# Designing an antibody against the RelE toxin

The target is the bacterial mRNA-degrading endonuclease RelE.

Target sequence: MVVQYNKKFLKDLSSLPKKDRDKIENFVFDEINQYNSSSEINKLEKLSGYQHYYKIRFGNFRIGIKLENESLTFERVLHRKEIYKLFP

Starting antibody Fv, numbered sequentially along each chain: VH: EVQLVESGGGLVRPGRSLRLSCTVSGFTLSDFAMSWVRQAPGKGLEWISFILTKRNGETKEYAASVKGRFTISRDDSKNIAYLQMNSLKTEDTAVYYCTRLGYGYDDDGPSYVIDVWGQGTTVTVSS VL: DIQMTQSPSSLSASVGDRVTITCRTSQDINYYLAWYQQKPGKAPKLLIFDADILQTGVPSRFSGSGSGTVFTLTISSLQPEDFAAYYCQQGSGNSITFGQGTRLEIK

In silico complex, binder last:
Amino acid sequence: MVVQYNKKFLKDLSSLPKKDRDKIENFVFDEINQYNSSSEINKLEKLSGYQHYYKIRFGNFRIGIKLENESLTFERVLHRKEIYKLFP
Amino acid sequence: EVQLVESGGGLVRPGRSLRLSCTVSGFTLSDFAMSWVRQAPGKGLEWISFILTKRNGETKEYAASVKGRFTISRDDSKNIAYLQMNSLKTEDTAVYYCTRLGYGYDDDGPSYVIDVWGQGTTVTVSS
Amino acid sequence: DIQMTQSPSSLSASVGDRVTITCRTSQDINYYLAWYQQKPGKAPKLLIFDADILQTGVPSRFSGSGSGTVFTLTISSLQPEDFAAYYCQQGSGNSITFGQGTRLEIK
């Protein structure tokens, strides 16, 4: 499984409160590498109405993900009230 | 367009069995948890059962009122979900709705919201 | 098991009124609460999820608020088509629970 990071995701991440940022950084840069395929990631939620898009919850924040051909791209990390307006 | 179409309702005698089907379209069934909700005449909504996706272990859960009598299942290759209802009682008389579950998971565990409802199928259990 | 209690059980109001329906839960559910509208003879439809996020296609006169154990659904200016039953819902772990419902009648 190939992991990629959108430029917008990295910018979003840098603006998060430290506590939330540290927890999310650990997942997206470390824990994600423990999975061999996307089917193993039980935190993935399918985004209704979009074929290749998923989200993951972290408290009040949501990570927006594009998954295609064993390529997992972290696209955005936004507050739960904003992600449905701005992602994908 | 997303649709859930229930079938298999009807009039049956107590103690008999009935199988409800839910045919889905406009989305890939294997991506979503599914559920059944019933509503007795003049009453509120009662959740009956859900079935998770294969990603989430295909776990099945049942309300106490139907556990041991009803079985939920899914055939993702056919885009159909099922509710097998055995040992039917008069109190099982209701409109049965097939529903799609939106799913969330975090440190508090999974949470569910029903984002799509079918139009319902009527099951009447009477002597 | 999480108990869900709606108040009032029924109410009558006039077109243009502001209406508030309350849902109380027996334990903290954070913001994981949904509201449904059901018109007579129809299937329910989702209005609000995650306590305060409006479902696509739902009129902006509907709003939700609350967290923890107390949640509200508000209709800011009641319309004739808002005559319906309303249900709150939570789903965690091994079960889904609905409130007992609130019937809204338009005068």
């Amino acid at each position: 499984m190939v992991v990629q990071y959108n430029k917008k995701f990295l910018k979003d991440l840098s603006s998060l409160p430290k506590k939330d940022r540290d927890k999310i950084e650990n997942f997206v840069f470390d824990e994600i590498n423990q999975y061999n395929s996307s089917s193993e990631i039980n935190k993935l939620e399918k985004l209704s109405g979009y074929q290749h898009y998923y989200k993951i919850r972290f408290g009040n924040f949501r990570i927006g993900i594009k998954l295609e051909n064993e390529s997992l791209t972290f696209e955005r990390v936004l507050h739960r009230k904003e992600i449905y307006k701005l992602f994908p | 367009e997303v649709q859930l179409v229930e079938s298999g309702g009807g009039l049956v005698r107590p103690g008999r069995s009935l199988r409800l089907s839910c045919t889905v379209s406009g989305f890939t069934l294997s991506d979503f948890a599914m559920s059944w909700v019933r509503q007795a005449p003049g009453k509120g909504l009662e959740w009956i059962s859900f079935i998770l996706t294969k990603r989430n272990g295909e776990t099945k859960e049942y309300a106490a009122s139907v556990k041991g009598r009803f079985t939920i299942s899914r055939d993702d290759s056919k885009n159909i979900a099922y509710l097998q209802m055995n040992s039917l009682k008069t109190e099982d008389t209701a409109v049965y709705y097939c529903t799609r579950l939106g799913y969330g998971y975090d440190d508090d565990g999974p949470s569910y919201v029903i984002d799509v409802w079918g139009q319902g199928t009527t099951v009447t259990v009477s002597s | 098991d999480i108990q869900m209690t709606q108040s009032p059980s029924s109410l009558s109001a006039s077109v243009g009124d502001r209406v508030t329906i309350t849902c109380r839960t027996s334990q903290d559910i954070n913001y994981y609460l949904a509201w449904y509208q059901q018109k007579p003879g129809k299937a329910p439809k989702l209005l609000i999820f995650d306590a305060d996020i409006l479902q696509t296609g739902v009129p902006s006169r509907f709003s939700g608020s609350g967290s923890g154990t107390v949640f509200t659904l508000t209709i800011s200016s009641l319309q004739p088509e808002d005559f319906a039953a309303y249900y709150c819902q939570q789903g965690s772990g091994n079960s889904i629970t609905f409130g007992q419902g609130t019937r809204l009648e338009i005068k």

All structures and binding outcomes here are computed rather than measured.

## Variant 1

What do heavy-chain D106→N and V113→S do together?

Result: The pair is predicted to be beneficial and becomes the incumbent. In CDR-H3, N106 lies against target R57 as the aspartate did, and adds a hydrogen bond to the backbone of target G59. An amide can donate such a bond, whereas a carboxylate cannot. Position 113 makes no lasting contact with either side chain, though its contribution cannot be separated.

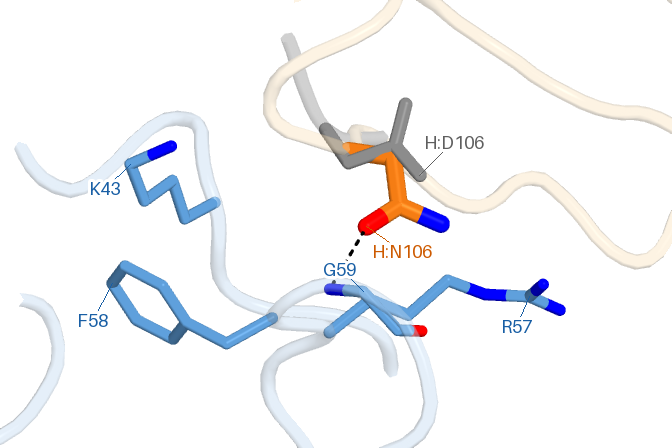
Heavy-chain D106→N near target R57 and G59, with the old side chain gray, the new one orange and target residues blue. The close-ups each come from a single predicted structure, whose polar contacts are dashed; the text follows the consensus of the predictions, so the two can differ.

## Variant 2

How do heavy-chain G102→D and Y103→V fare with light-chain Y31→F?

Result: The combination is predicted to be beneficial and is carried forward. Light-chain F31, in CDR-L1, stays against target R80 but, lacking a hydroxyl, gives up hydrogen bonds to target G59 and R62. Heavy-chain D102 sits near the like-charged target E45, which position 103 still only grazes. The gain may come from CDR-H3 resettling: Y105 now rests on target E45 and bonds to it through its backbone, while N106 hydrogen-bonds to target R57.

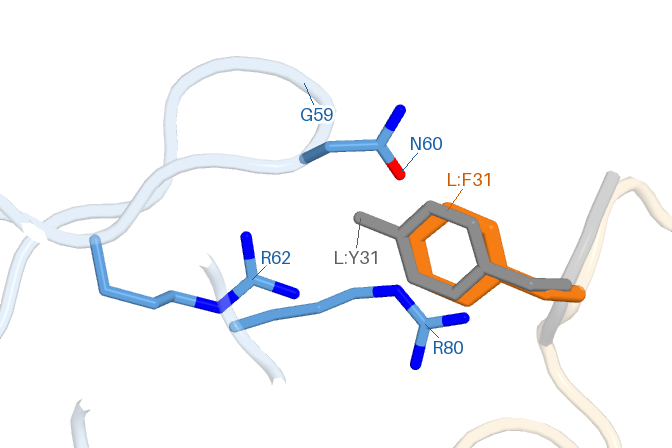
Light-chain Y31→F with target G59, R62 and R80.

## Variant 3

What follows from heavy-chain F32→W in CDR-H1?

Result: This mutation is predicted to be beneficial and joins the incumbent. Tryptophan lies on the same target loop residues as phenylalanine, K46 and S48, while light-chain I53 slips off target R80. No new partner explains the gain, but the larger ring may cover the loop and the lysine's hydrocarbon stem more fully.

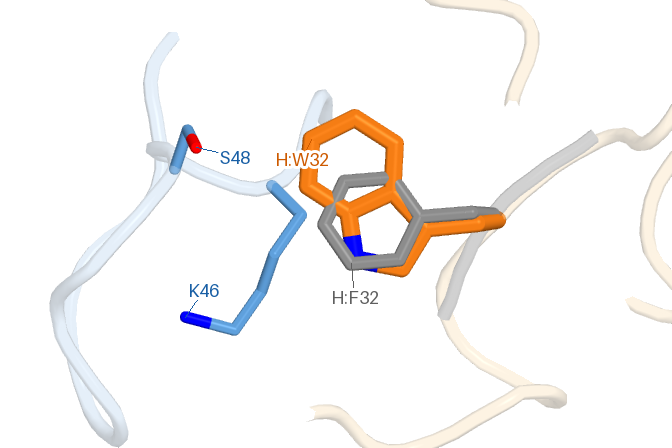
Heavy-chain F32→W with target K46 and S48.

## Variant 4

What happens with heavy-chain N56→D and G104→S plus light-chain F49→D?

Result: The prediction is strongly deleterious, so the incumbent stays. No reliable binding arrangement emerges. In the incumbent, heavy-chain N56 in CDR-H2 hydrogen-bonds to the backbone of target N42, heavy-chain G104 skims target E45 and R57, and light-chain framework F49 rests on target Y84. Aspartate can replace neither an amide donor nor an aromatic face, and serine may crowd CDR-H3, so any of the three could be responsible.

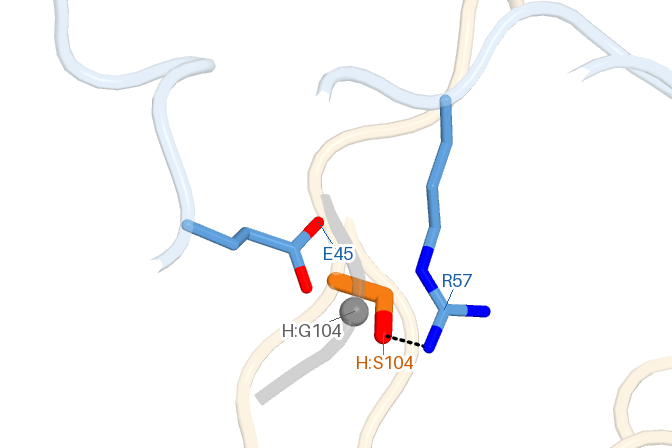
Heavy-chain G104→S with target E45 and R57.

## Variant 5

What comes of heavy-chain D107→E with light-chain F31→Y?

Result: Together they are predicted to be neutral, and neither is kept. The longer heavy-chain E107 forms a salt bridge with K23 on a target helix, where the incumbent's aspartate only brushes nearby residues. Light-chain Y31 recovers its hydrogen bonds to target G59 and R62. These added bonds bring no net gain, perhaps because polar groups must shed water to form them.

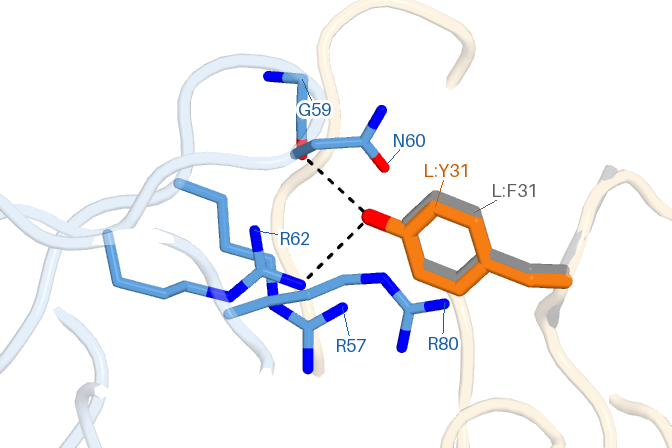
Light-chain F31→Y with target G59, R62 and R80.

## Variant 6

What is the effect of heavy-chain G104→R and D107→Y?

Result: The pair is predicted to be strongly deleterious and is dropped. The antibody docks differently, with R104 bonding to the backbone of target S14 near the like-charged R21, and Y107 lying on target Y5, L10 and F29. Added bulk and a more positive CDR-H3 may fit poorly at the original site, which is rich in lysine and arginine.

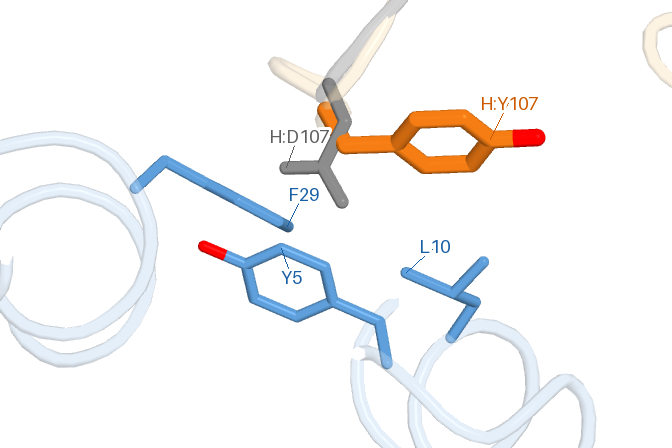
Heavy-chain D107→Y with target Y5, L10 and F29, the old binder laid onto the new pose.

## Variant 7

How does the design respond to heavy-chain D31→S and R100→F with light-chain I53→D?

Result: A strongly deleterious effect is predicted, leaving the incumbent in place. The complex cannot be modelled with confidence. Heavy-chain D31 loses its charge beside target K46, and phenylalanine cannot supply the hydrogen bond from heavy-chain R100 to target S48. In CDR-L2, a charge replaces the nonpolar I53 that lay against target K81 and Y84. Which change matters most is unresolved.

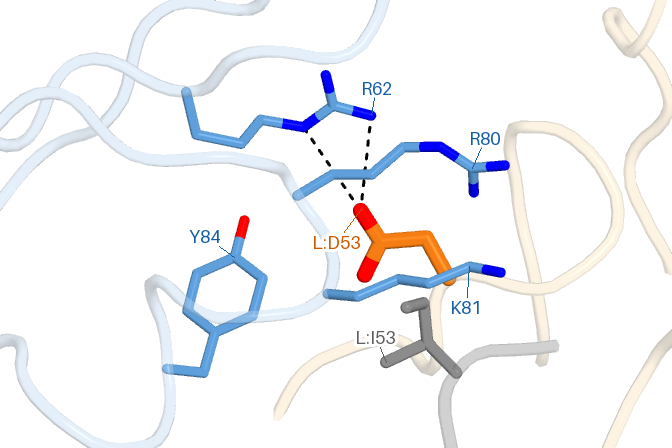
Light-chain I53→D with target R80, K81 and Y84.

## Variant 8

What if heavy-chain R55→Y is combined with heavy-chain N106→Y?

Result: This variant is predicted to be strongly deleterious and is set aside. It has no dependable docking geometry. The incumbent's R55, in CDR-H2, runs along target I41, N42 and L44 and bonds to the I41 backbone, while its N106 bonds to target R57. Rigid rings may be unable to reproduce the reach of arginine or the compact fit of asparagine.

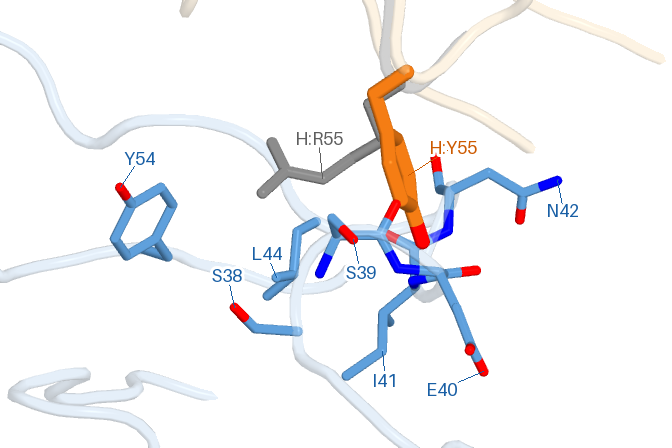
Heavy-chain R55→Y laid onto the earlier design's pose, with target S38, I41, N42 and L44.

## Variant 9

Where do heavy-chain V103→Y and Y105→I lead?

Result: They are predicted to be beneficial, giving a new incumbent. I105 settles against target N42 and K43, whereas the tyrosine lay on E45. The restored Y103 still only grazes target E45. Elsewhere in the heavy chain, D102 and D107 gain salt bridges to target R57 and K23 respectively, and R55 bonds to the target S38 backbone, although N106 loses its bond to R57. The smaller, branched isoleucine may let CDR-H3 seat its acids better, but it is not tested alone.

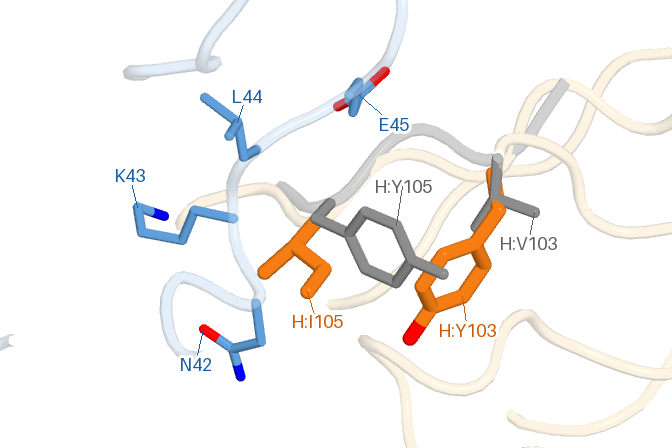
Heavy-chain Y105→I and V103→Y with target N42, K43 and E45.

## Variant 10

What do heavy-chain N56→Y and light-chain D50→L and D52→W do as a set?

Result: The set is predicted to be strongly deleterious and is not adopted. No credible complex is obtained. In the incumbent's CDR-L2, D50 forms salt bridges with target R57 and R62, and D52 with target R80 and K81. Nonpolar replacements probably leave this positive patch without partners. Heavy-chain N56 also gives up the amide suited to the target N42 backbone.

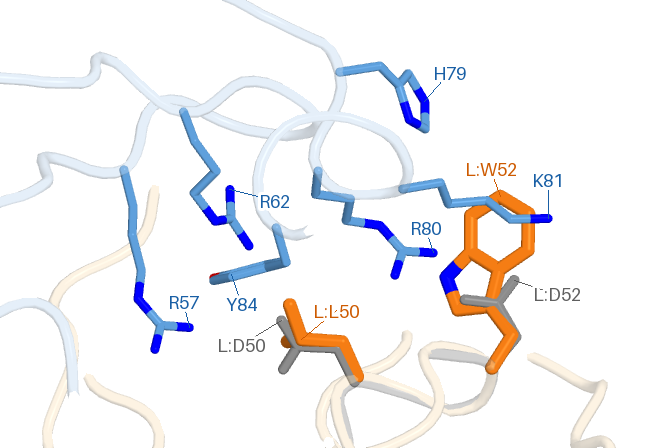
Light-chain D50→L and D52→W laid onto the earlier design's pose, with target R57, R62, R80 and K81.

## Variant 11

What does heavy-chain Y103→F change?

Result: The swap is predicted to be neutral, so tyrosine stays. Either ring makes only glancing contact with target E45, suggesting that the hydroxyl has little role at the interface.

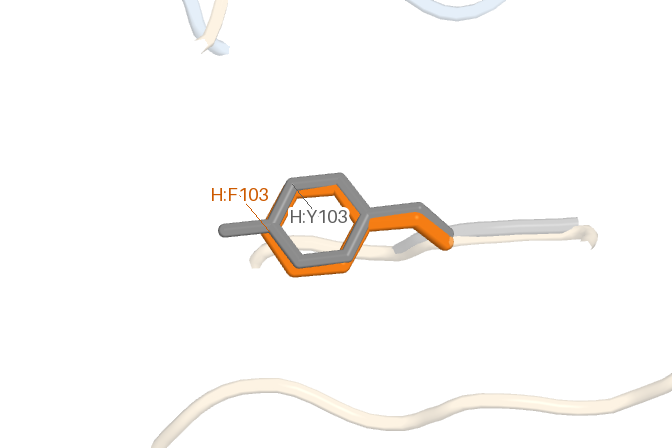
Heavy-chain Y103→F, with no target residue close enough to be drawn.

## Variant 12

How do heavy-chain D31→H, R100→K and G104→A perform?

Result: In combination they are predicted to be deleterious, and the incumbent stands. H31 still lies on target K46, though without a complementary charge, and K100 keeps the bond to target S48. A104 presses on target R57, which loses its links to heavy-chain D102 and S111 while gaining one to N106. The added methyl may disturb this network, but the other mutations could share the cost.

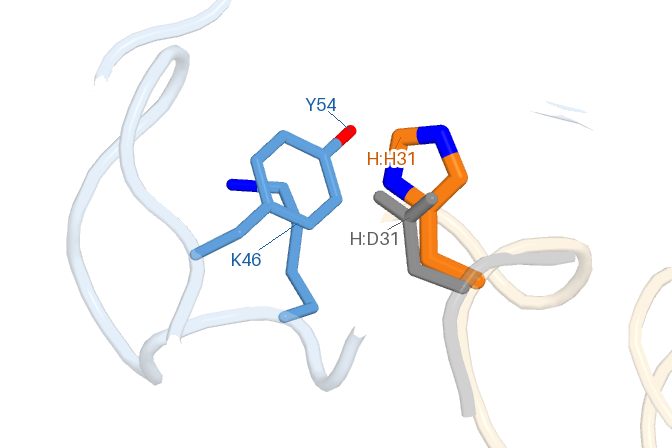
Heavy-chain D31→H with target K46 and Y54.

## Variant 13

What about heavy-chain Y103→W?

Result: A neutral effect is predicted, and the mutation is not retained. Tryptophan just reaches target E45 and R57, while light-chain D50 loses its salt bridge to R57. Position 103 seems too peripheral for a larger ring to add much.

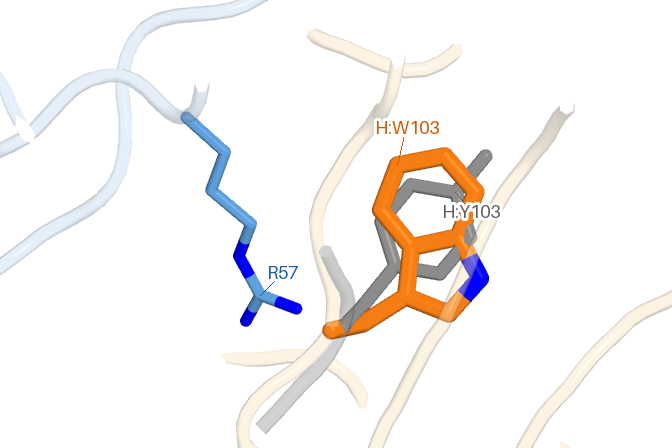
Heavy-chain Y103→W with target R57.

## Variant 14

What happens with heavy-chain D107→A?

Result: Alanine is predicted to be deleterious, so aspartate remains. The salt bridge to target K23 disappears, and A107 finds no stable partner. Heavy-chain S111 also loses its bond to target R57, and I105 leaves target N42 while gaining a backbone bond to E45. The acid probably helps hold CDR-H3 in position.

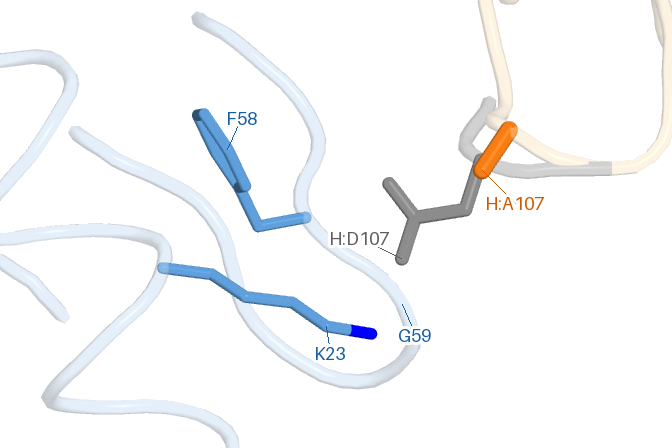
Heavy-chain D107→A with target K23, F58 and G59.

## Variant 15

How does light-chain D52→W fare alone?

Result: It is predicted to be strongly deleterious and is discarded. Tryptophan lies against target R80 and K81 but cannot form the aspartate's salt bridges. This loop appears to need charge pairing more than surface coverage, and the mutation could account for much of the loss in variant 10.

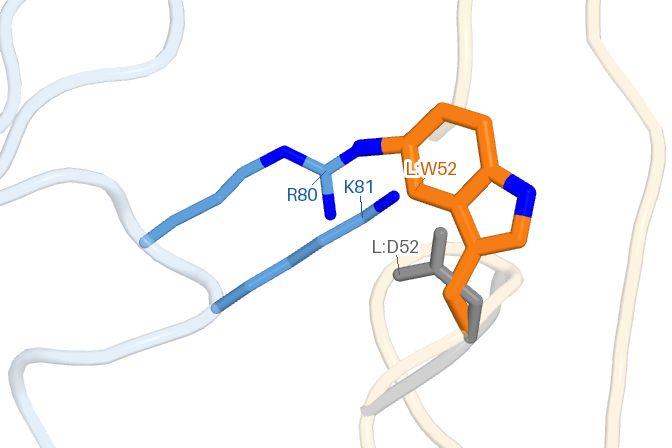
Light-chain D52→W with target R80 and K81.

## Variant 16

What does heavy-chain G104→Y do?

Result: The predicted effect is strongly deleterious, and glycine is kept. The ring pushes against target E45, K55 and R57. Heavy-chain D102 loses its salt bridge to R57, and heavy-chain R55 its bond to the target S38 backbone, although N106 gains a bond to R57. Every variant with a side chain at 104 does worse in the predictions, suggesting a need for glycine's size or flexibility, though only tyrosine is tested alone.

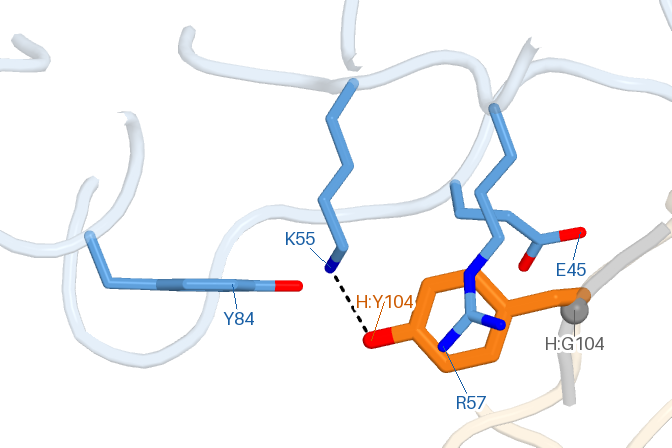
Heavy-chain G104→Y with target E45, K55 and R57.

## What the target wants from a binder

The best design is variant 9, predicted to be far better than the start, with a confidently modelled interface. It carries heavy-chain F32→W, G102→D, Y105→I, D106→N and V113→S, and light-chain Y31→F.

Final sequences: VH: EVQLVESGGGLVRPGRSLRLSCTVSGFTLSDWAMSWVRQAPGKGLEWISFILTKRNGETKEYAASVKGRFTISRDDSKNIAYLQMNSLKTEDTAVYYCTRLDYGINDDGPSYSIDVWGQGTTVTVSS VL: DIQMTQSPSSLSASVGDRVTITCRTSQDINFYLAWYQQKPGKAPKLLIFDADILQTGVPSRFSGSGSGTVFTLTISSLQPEDFAAYYCQQGSGNSITFGQGTRLEIK

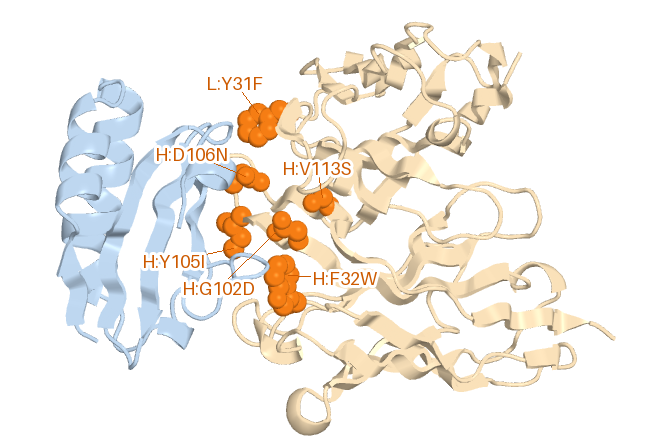
The final complex, with the target pale blue, the binder pale orange and side chains that differ from the start as orange spheres.

The predictions favor acids facing the target's positive residues. Light-chain D52 pairs with target R80 and K81, and heavy-chain D107 with target K23, and each is supported by a single mutation. Light-chain D50 meets target R57 and R62, and heavy-chain D102 meets target K55 and R57, but these are changed only in combinations.

Around those charges, the models favor nonpolar packing: heavy-chain W32 on target K46 and S48, heavy-chain I105 on target N42 and K43, light-chain F31 on target R80, and light-chain F49 and I53 on target Y84. Hydrogen bonds complete the modelled interface, from heavy-chain R55 and N56 to the target backbone at S38, I41 and N42, and from heavy-chain R100 and S111 to target S48 and R57 respectively.

Heavy-chain 103 accepts tyrosine, phenylalanine or tryptophan about equally. The predictions argue against adding bulk at heavy-chain G104 or trading the paired acids for nonpolar side chains, even ones that still touch the target.